Scientist: The target is a NIPSNAP family protein from Actinomycetes: MLYEVREYMVIPGRLSTVIELFNEVTLGLFAKHEMDLVHIGRTWIGQESLNELVYTMRFNDLAEMESKWTAFLQDPEWIAAITAKEADGPLYQSIRRRLLDPGPFDVKAG

The starting nanobody, numbered sequentially, is: EVQLLESGGGLVQAGDSLRLSCAASGRTFRIYITGWFRQAPGKEREFVAAIDRYARETYYADSVKGRFTISRDNAKNTVYLQMNSLKPEDTAIYYCAAGGDFFDLFVGRESAYQYWGQGTQVTVSS

Predicted starting complex, target first:
Amino acid sequence: MLYEVREYMVIPGRLSTVIELFNEVTLGLFAKHEMDLVHIGRTWIGQESLNELVYTMRFNDLAEMESKWTAFLQDPEWIAAITAKEADGPLYQSIRRRLLDPGPFDVKAG
Amino acid sequence: EVQLLESGGGLVQAGDSLRLSCAASGRTFRIYITGWFRQAPGKEREFVAAIDRYARETYYADSVKGRFTISRDNAKNTVYLQMNSLKPEDTAIYYCAAGGDFFDLFVGRESAYQYWGQGTQVTVSS
């Protein structure tokens, strides 16, 4: 069981475009490729307040993660969408990625 | 979609430098991570270097760290591989490849790259 946290630092003025991309295309493609989205949100309060999108994906293992991201990134629908959204310039200053395992913490179900 | 053309290969002596170029067609080049792979005679193709779409993160195989530098110029749709202190074991066909930007653990795997060039020969004599 792996959790991948993705933190997208958005270029000022481009956040609404990023939200459109996710709502119109990206979230549907996560479903199409059976990618398990745990949560998604815009950083409301914090260092990157109102300029950062954060989401977490869950995968069974590294092989599943590689296979599903590869299929997503090669999907013509995604390629067309990101190309259109970035026609006037890039959307992101940076993308940070963290890969977490579920241990060593013993989180008890209530 | 994306077509990649490598150039800059040739015959050089050990210790020399070469600069490879990977020119891409199409406006979509800037959405891809770009990598260099190489294949020596009788060996499997291996990862050399990669650069993300923002030119902020670079990745190198251990065998080339400190000698090779990857860079990109998105205005020219071109990625460069500066190869210094060349050794006979660097002799190979060098391939440029482009793929979607995902977790950096996978940048060294061929499966991460959707588009490939035809390759350019680099030969390093002793």

Colleague: Every structure and binding outcome here is computed rather than measured.

Scientist: What is the expected outcome of changing the nanobody's Ile33 to Gly, Tyr54 to Leu, Ser111 to Lys and Ala112 to Asn?

Colleague: Probably much improved binding, so this becomes the working design. In CDR2, Leu54 extends its packing beyond target Tyr92 to Ser94 and Ile95. In CDR3, Lys111 turns a hydrogen bond with target Glu66 into a salt bridge, and Asn112 adds hydrogen bonds to Glu66 and Thr70. Position 33 holds no steady contact either way. The credit cannot be divided.

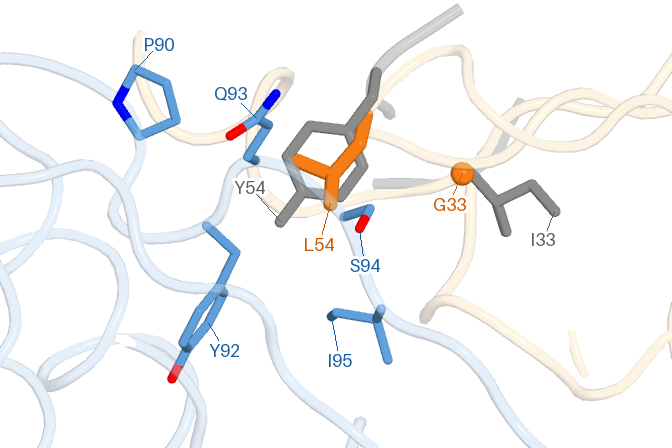
Tyr54 to Leu and Ile33 to Gly near target Tyr92, Ser94 and Ile95, with old side chains gray, new ones orange and the target blue. Throughout, dashed lines are the polar contacts of just the one model drawn; the text counts only contacts that most of the models share.

Scientist: Sum up Arg56 to Val, Phe102 to Leu and Gln114 to Asp.

Colleague: Predicted improvement, and all three carry forward. Leu102 packs against target Trp69 as well as Leu73, and Asp114 gains a hydrogen bond to target Gln74. These may outweigh losing Arg56's hydrogen bond to the target's Gln93 backbone and Asp101's salt bridge to its Arg97.

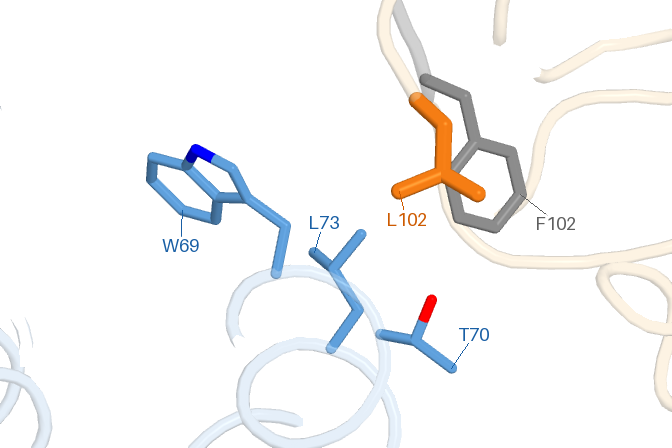
Phe102 to Leu beside target Trp69, Thr70 and Leu73.

Scientist: Tighter, looser or the same with Leu54 to Phe, Ala55 to Gly, Val56 to Asn and Asp114 to Asn?

Colleague: Looser, by prediction. Phe54 reaches more of the target, and Asn114 keeps the bond to target Gln74, but polar Asn56 only grazes target Ser94, where valine packed. That could be the cost, though no change is isolated.

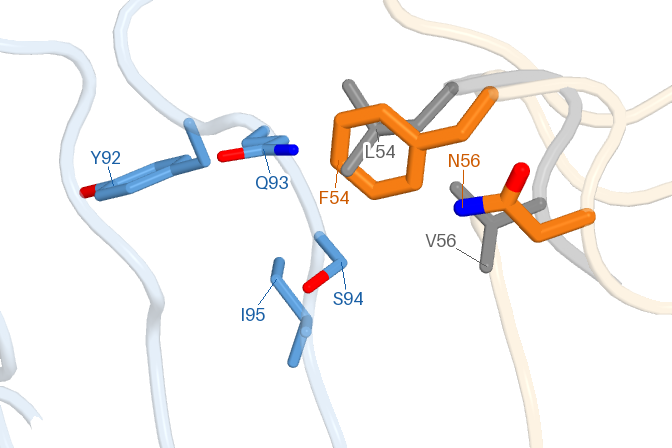
Leu54 to Phe and Val56 to Asn along target Tyr92 to Ile95.

Scientist: What should we expect from Asp104 to Gly?

Colleague: Probably improved binding, and it joins the working design. Neither residue holds a steady contact, so the effect looks indirect. Nanobody Asp52 and Asp101 now form salt bridges with target Arg97, although some hydrophobic packing nearby is lost. Removing a charge or freeing the backbone may let CDR3 settle differently.

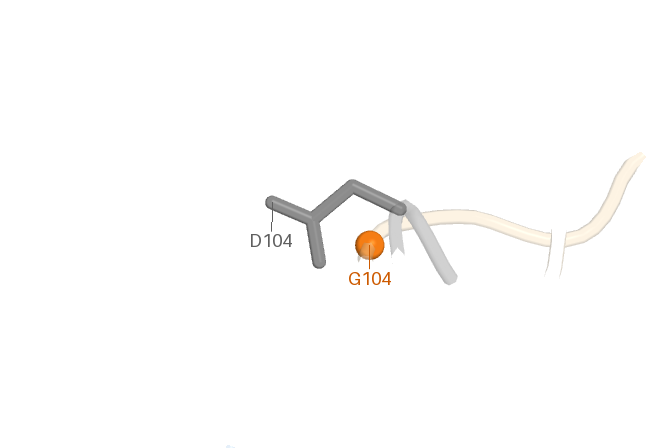
Asp104 to Gly, with no target residue close enough to draw.

Scientist: Briefly, what about Gly100 to Ala, Phe103 to Arg, Phe106 to Tyr and Asn112 to Trp?

Colleague: A steep predicted decline, with no reliable binding geometry. Phe103 lay against target Glu4, Met65 and Arg97, where arginine might be repelled by Arg97. Tryptophan also replaces the asparagine that bonded to target Glu66. Both are only suspects.

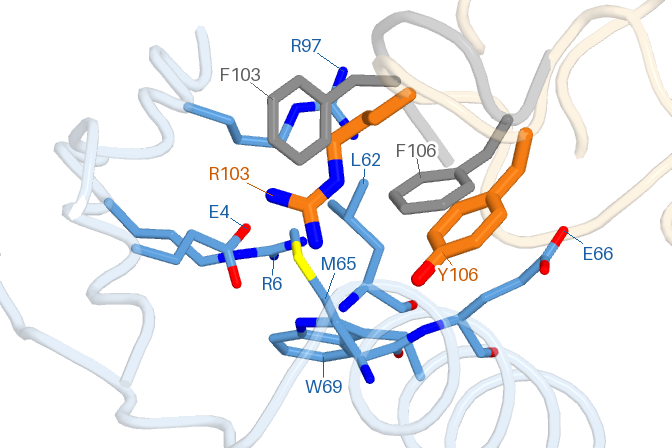
Phe103 to Arg and Phe106 to Tyr, overlaid on the working design's pose near target Met65, Glu66 and Arg97.

Scientist: Your verdict on Asp52 to Thr, Leu105 to Ile and Arg109 to Pro?

Colleague: Far looser in the prediction, and the mutant cannot be placed with confidence. It removes the charges behind two salt bridges, Asp52 with target Arg97 and Arg109 with target Glu66. Proline may also distort CDR3.

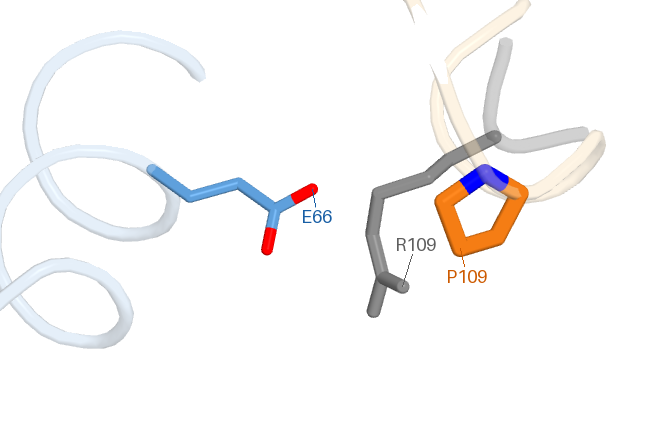
Arg109 to Pro, overlaid on the working design's pose beside target Glu66.

Scientist: What is expected of Val56 to Thr, Leu102 to Gln, Arg109 to Lys and Asn112 to Ser?

Colleague: Probably diminished binding. Thr56 and Lys109 preserve the old contacts, and Gln102 even adds hydrogen bonds to target Thr70 and Arg97. However, the shorter Ser112 loses target Glu66, and burying a polar amide against target Leu73 may cost more than its bonds repay.

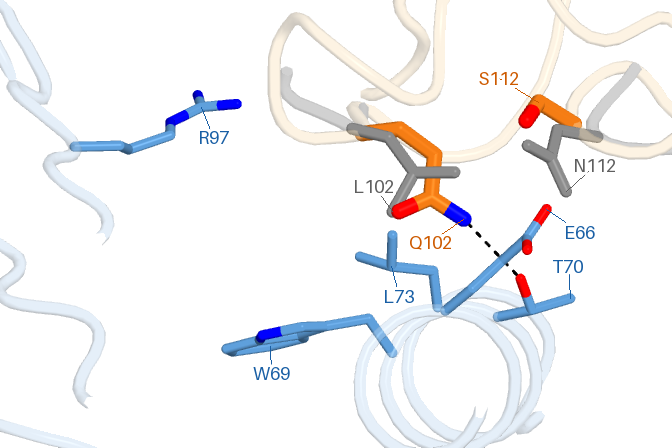
Leu102 to Gln and Asn112 to Ser near target Glu66, Thr70, Leu73 and Arg97.

Scientist: In short, how do Leu54 to Ser, Phe103 to Ile and Phe106 to Leu fare?

Colleague: A large computed decline, leaving the pose uncertain. Both phenylalanines covered target Met65, and Leu54 covered target Ser94 and Ile95. Shrinking all three plausibly strips away too much nonpolar surface.

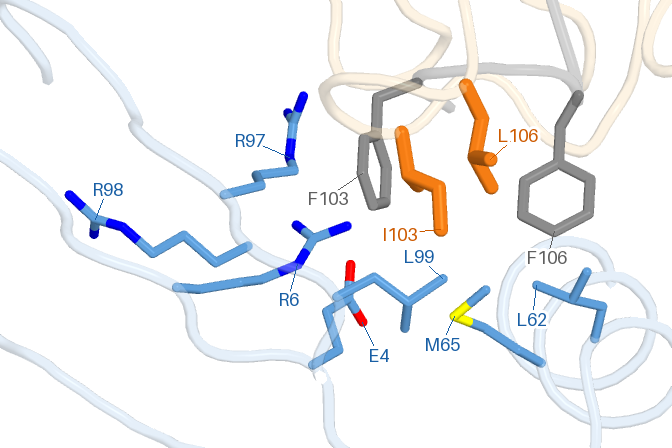
Phe103 to Ile and Phe106 to Leu near target Glu4, Met65 and Arg97.

Scientist: Tighter or looser with Tyr32 to Asn, Asp52 to Gly and Gly100 to Asp?

Colleague: Predicted to be far looser, without a dependable pose. Gly52 cannot pair with target Arg97, and Asp100 would put a charge beside hydrophobic target Leu73. Tyr32 had only brushed target Ile79.

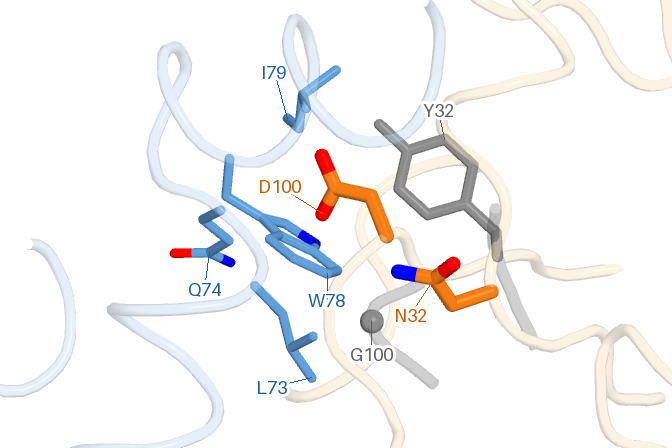
Gly100 to Asp and Tyr32 to Asn, overlaid on the working design's pose near target Leu73 and Ile79.

Scientist: What is the likely result of Gly33 to Pro, Asp52 to Asn, Leu102 to Phe and Asp114 to Asn?

Colleague: Probably much diminished binding, with no trustworthy placement. Asn52 keeps aspartate's shape but lacks the charge that paired with target Arg97. Proline could also strain CDR1, and Phe102 adds bulk by target Leu73.

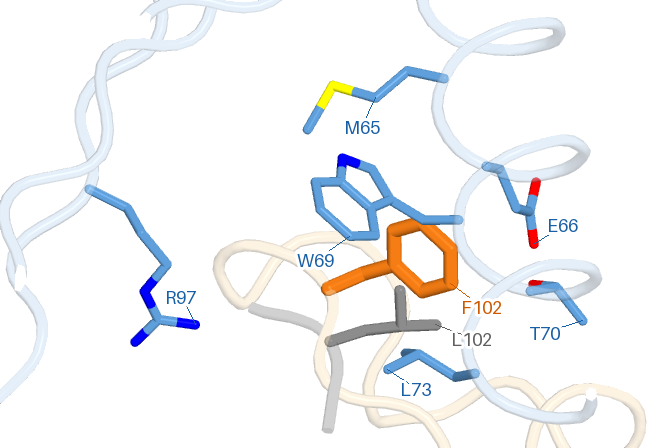
Leu102 to Phe near target Trp69, Thr70 and Leu73.

Scientist: Sum up Leu54 to Met, Val56 to Phe, Gly100 to Glu and Phe106 to Arg.

Colleague: A sharp predicted decline, and the geometry is unresolved. Glu100 and Arg106 would bring charges to nonpolar target Leu73 and Met65, while Met54 and Phe56 might crowd the target strand at Ser94.

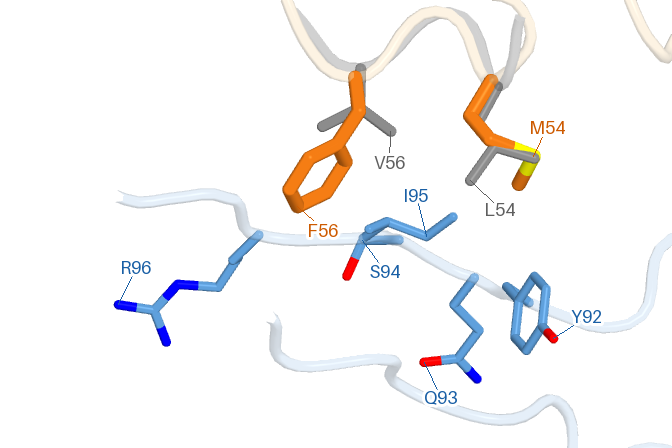
Leu54 to Met and Val56 to Phe, overlaid on the working design's pose near target Ser94 and Ile95.

Scientist: Your verdict on Thr28 to His, Ile31 to Tyr, Asn112 to Lys and Asp114 to Gln?

Colleague: Much looser, as modelled, with no convincing pose. Ile31 in CDR1 fitted against target Ile79 and Ile82, where tyrosine may be too large. The side chains that hydrogen-bonded to target Glu66 and Gln74 are replaced too.

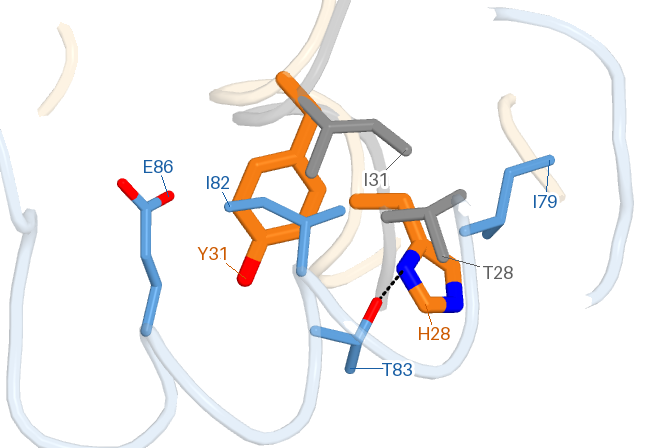
Ile31 to Tyr and Thr28 to His near target Ile79, Ile82 and Thr83.

Scientist: What do you expect from Tyr32 to Phe, Asp52 to Ser and Arg109 to Val?

Colleague: Probably diminished binding. Ser52 and Val109 lose their salt bridges to target Arg97 and Glu66, and nanobody Lys111 lets go of Glu66 too. Nanobody Glu57 picks up Arg97, apparently without making up the loss.

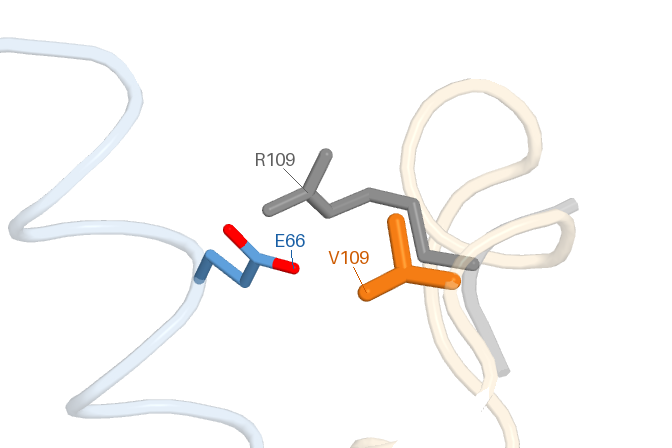
Arg109 to Val beside target Glu66.

Scientist: Briefly, what follows from Arg30 to His, Ala55 to Gly, Gly100 to Pro and Phe103 to Trp?

Colleague: A predicted improvement, giving a new working design. Pro100 packs against target Leu73 and Gln74, where glycine hardly made contact. Trp103 keeps phenylalanine's partners, adds target Arg98 and Leu99, and hydrogen-bonds to target Glu4, as its ring NH allows. His30 and Gly55 touch little or nothing, so the CDR3 pair is the likelier cause.

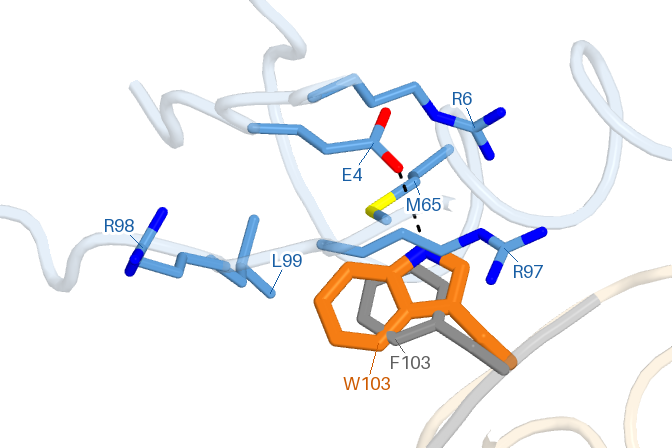
Phe103 to Trp among target Glu4, Met65, Arg97, Arg98 and Leu99.

Scientist: Tighter or looser with Leu54 to Val, Val56 to His, Leu102 to Gln and Trp103 to Ile?

Colleague: Far looser, by prediction. Ile103 abandons tryptophan's site for target Trp69, Thr70 and Leu73, while Gln102 swings from Trp69 toward target Arg6, Ile95 and Arg97. Val54 also loses leucine's packing. CDR3 seems to rearrange without its large aromatic anchor.

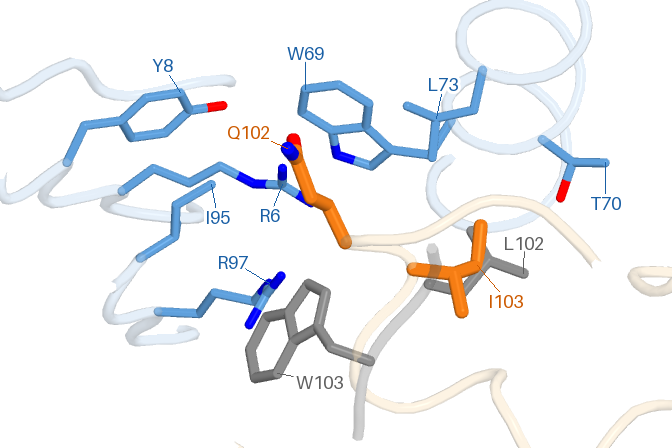
Trp103 to Ile and Leu102 to Gln near target Arg6, Trp69, Leu73 and Arg97.

Scientist: What is the expected outcome of Leu102 to Phe alone?

Colleague: Probably diminished binding. Leucine rests on target Trp69, whereas the ring shifts to target Glu66 and Thr70. This isolated change suggests that the spot needs a particular shape as well as hydrophobicity.

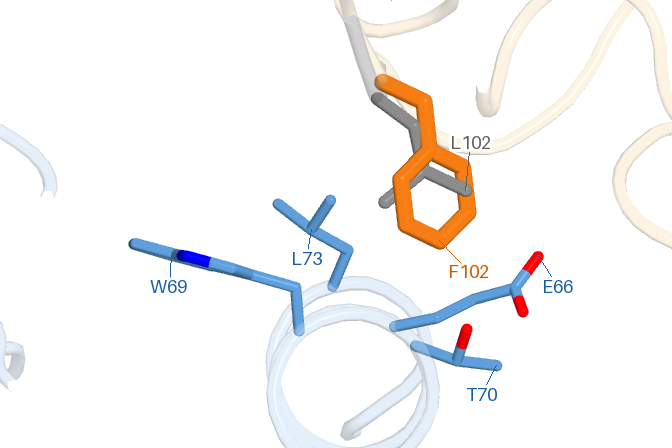
Leu102 to Phe near target Glu66, Trp69 and Thr70.

Scientist: Sum up His30 to Arg, Leu102 to Phe, Trp103 to Phe and Asn112 to Arg.

Colleague: A large predicted decline. Phe103 keeps only target Arg97 of tryptophan's partners. Arg112 gains a salt bridge to target Glu66, but nanobody Lys111 loses its own, suggesting competition. Phe102 was already unfavorable alone.

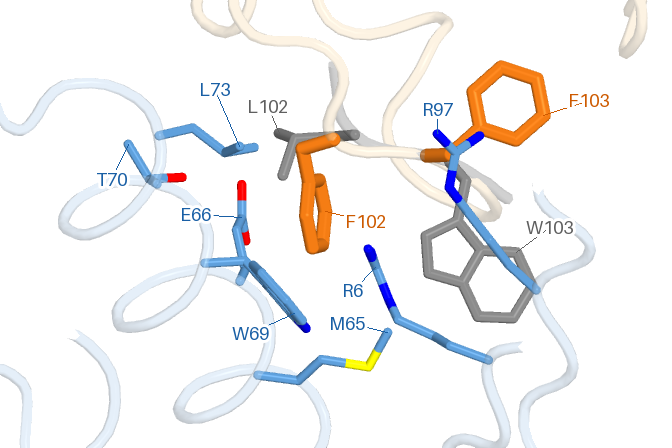
Trp103 to Phe and Leu102 to Phe near target Met65, Glu66, Trp69 and Arg97.

Scientist: Which design is best overall?

Colleague: The working design that gained Pro100 and Trp103, with a confidently modelled interface and far better predicted binding than the start: EVQLLESGGGLVQAGDSLRLSCAASGRTFHIYGTGWFRQAPGKEREFVAAIDRLGVETYYADSVKGRFTISRDNAKNTVYLQMNSLKPEDTAIYYCAAGPDLWGLFVGREKNYDYWGQGTQVTVSS

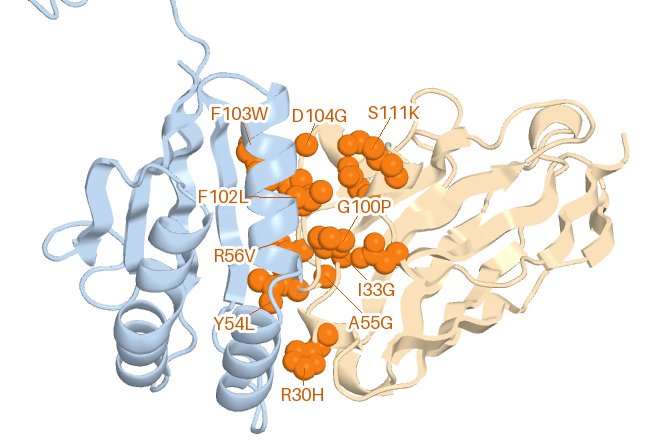
The final complex, with the target pale blue, the nanobody pale orange and side chains differing from the start as orange spheres.

Scientist: So what does this target want from a binder?

Colleague: The predictions favor a CDR3 with tryptophan at 103, spanning target Glu4, Met65 and Arg97 to Leu99, supported by Phe106 on Met65, Leu102 on Trp69 and Pro100 on Leu73, with glycine at 104. Around that core, they favor Asp52 and Asp101 pairing with target Arg97, Arg53 with target Glu86, and Arg109, Lys111 and Asn112 meeting target Glu66, while Asp114 bonds to target Gln74. Aliphatic Ile31 suits target Ile79 and Ile82, as Leu54 and Val56 suit the strand around Ser94.

They disfavor phenylalanine at 102. Less certainly, since those changes came in groups, they argue against removing the charge at 52 or 109, shrinking 103, or placing charges at 100, 103 or 106.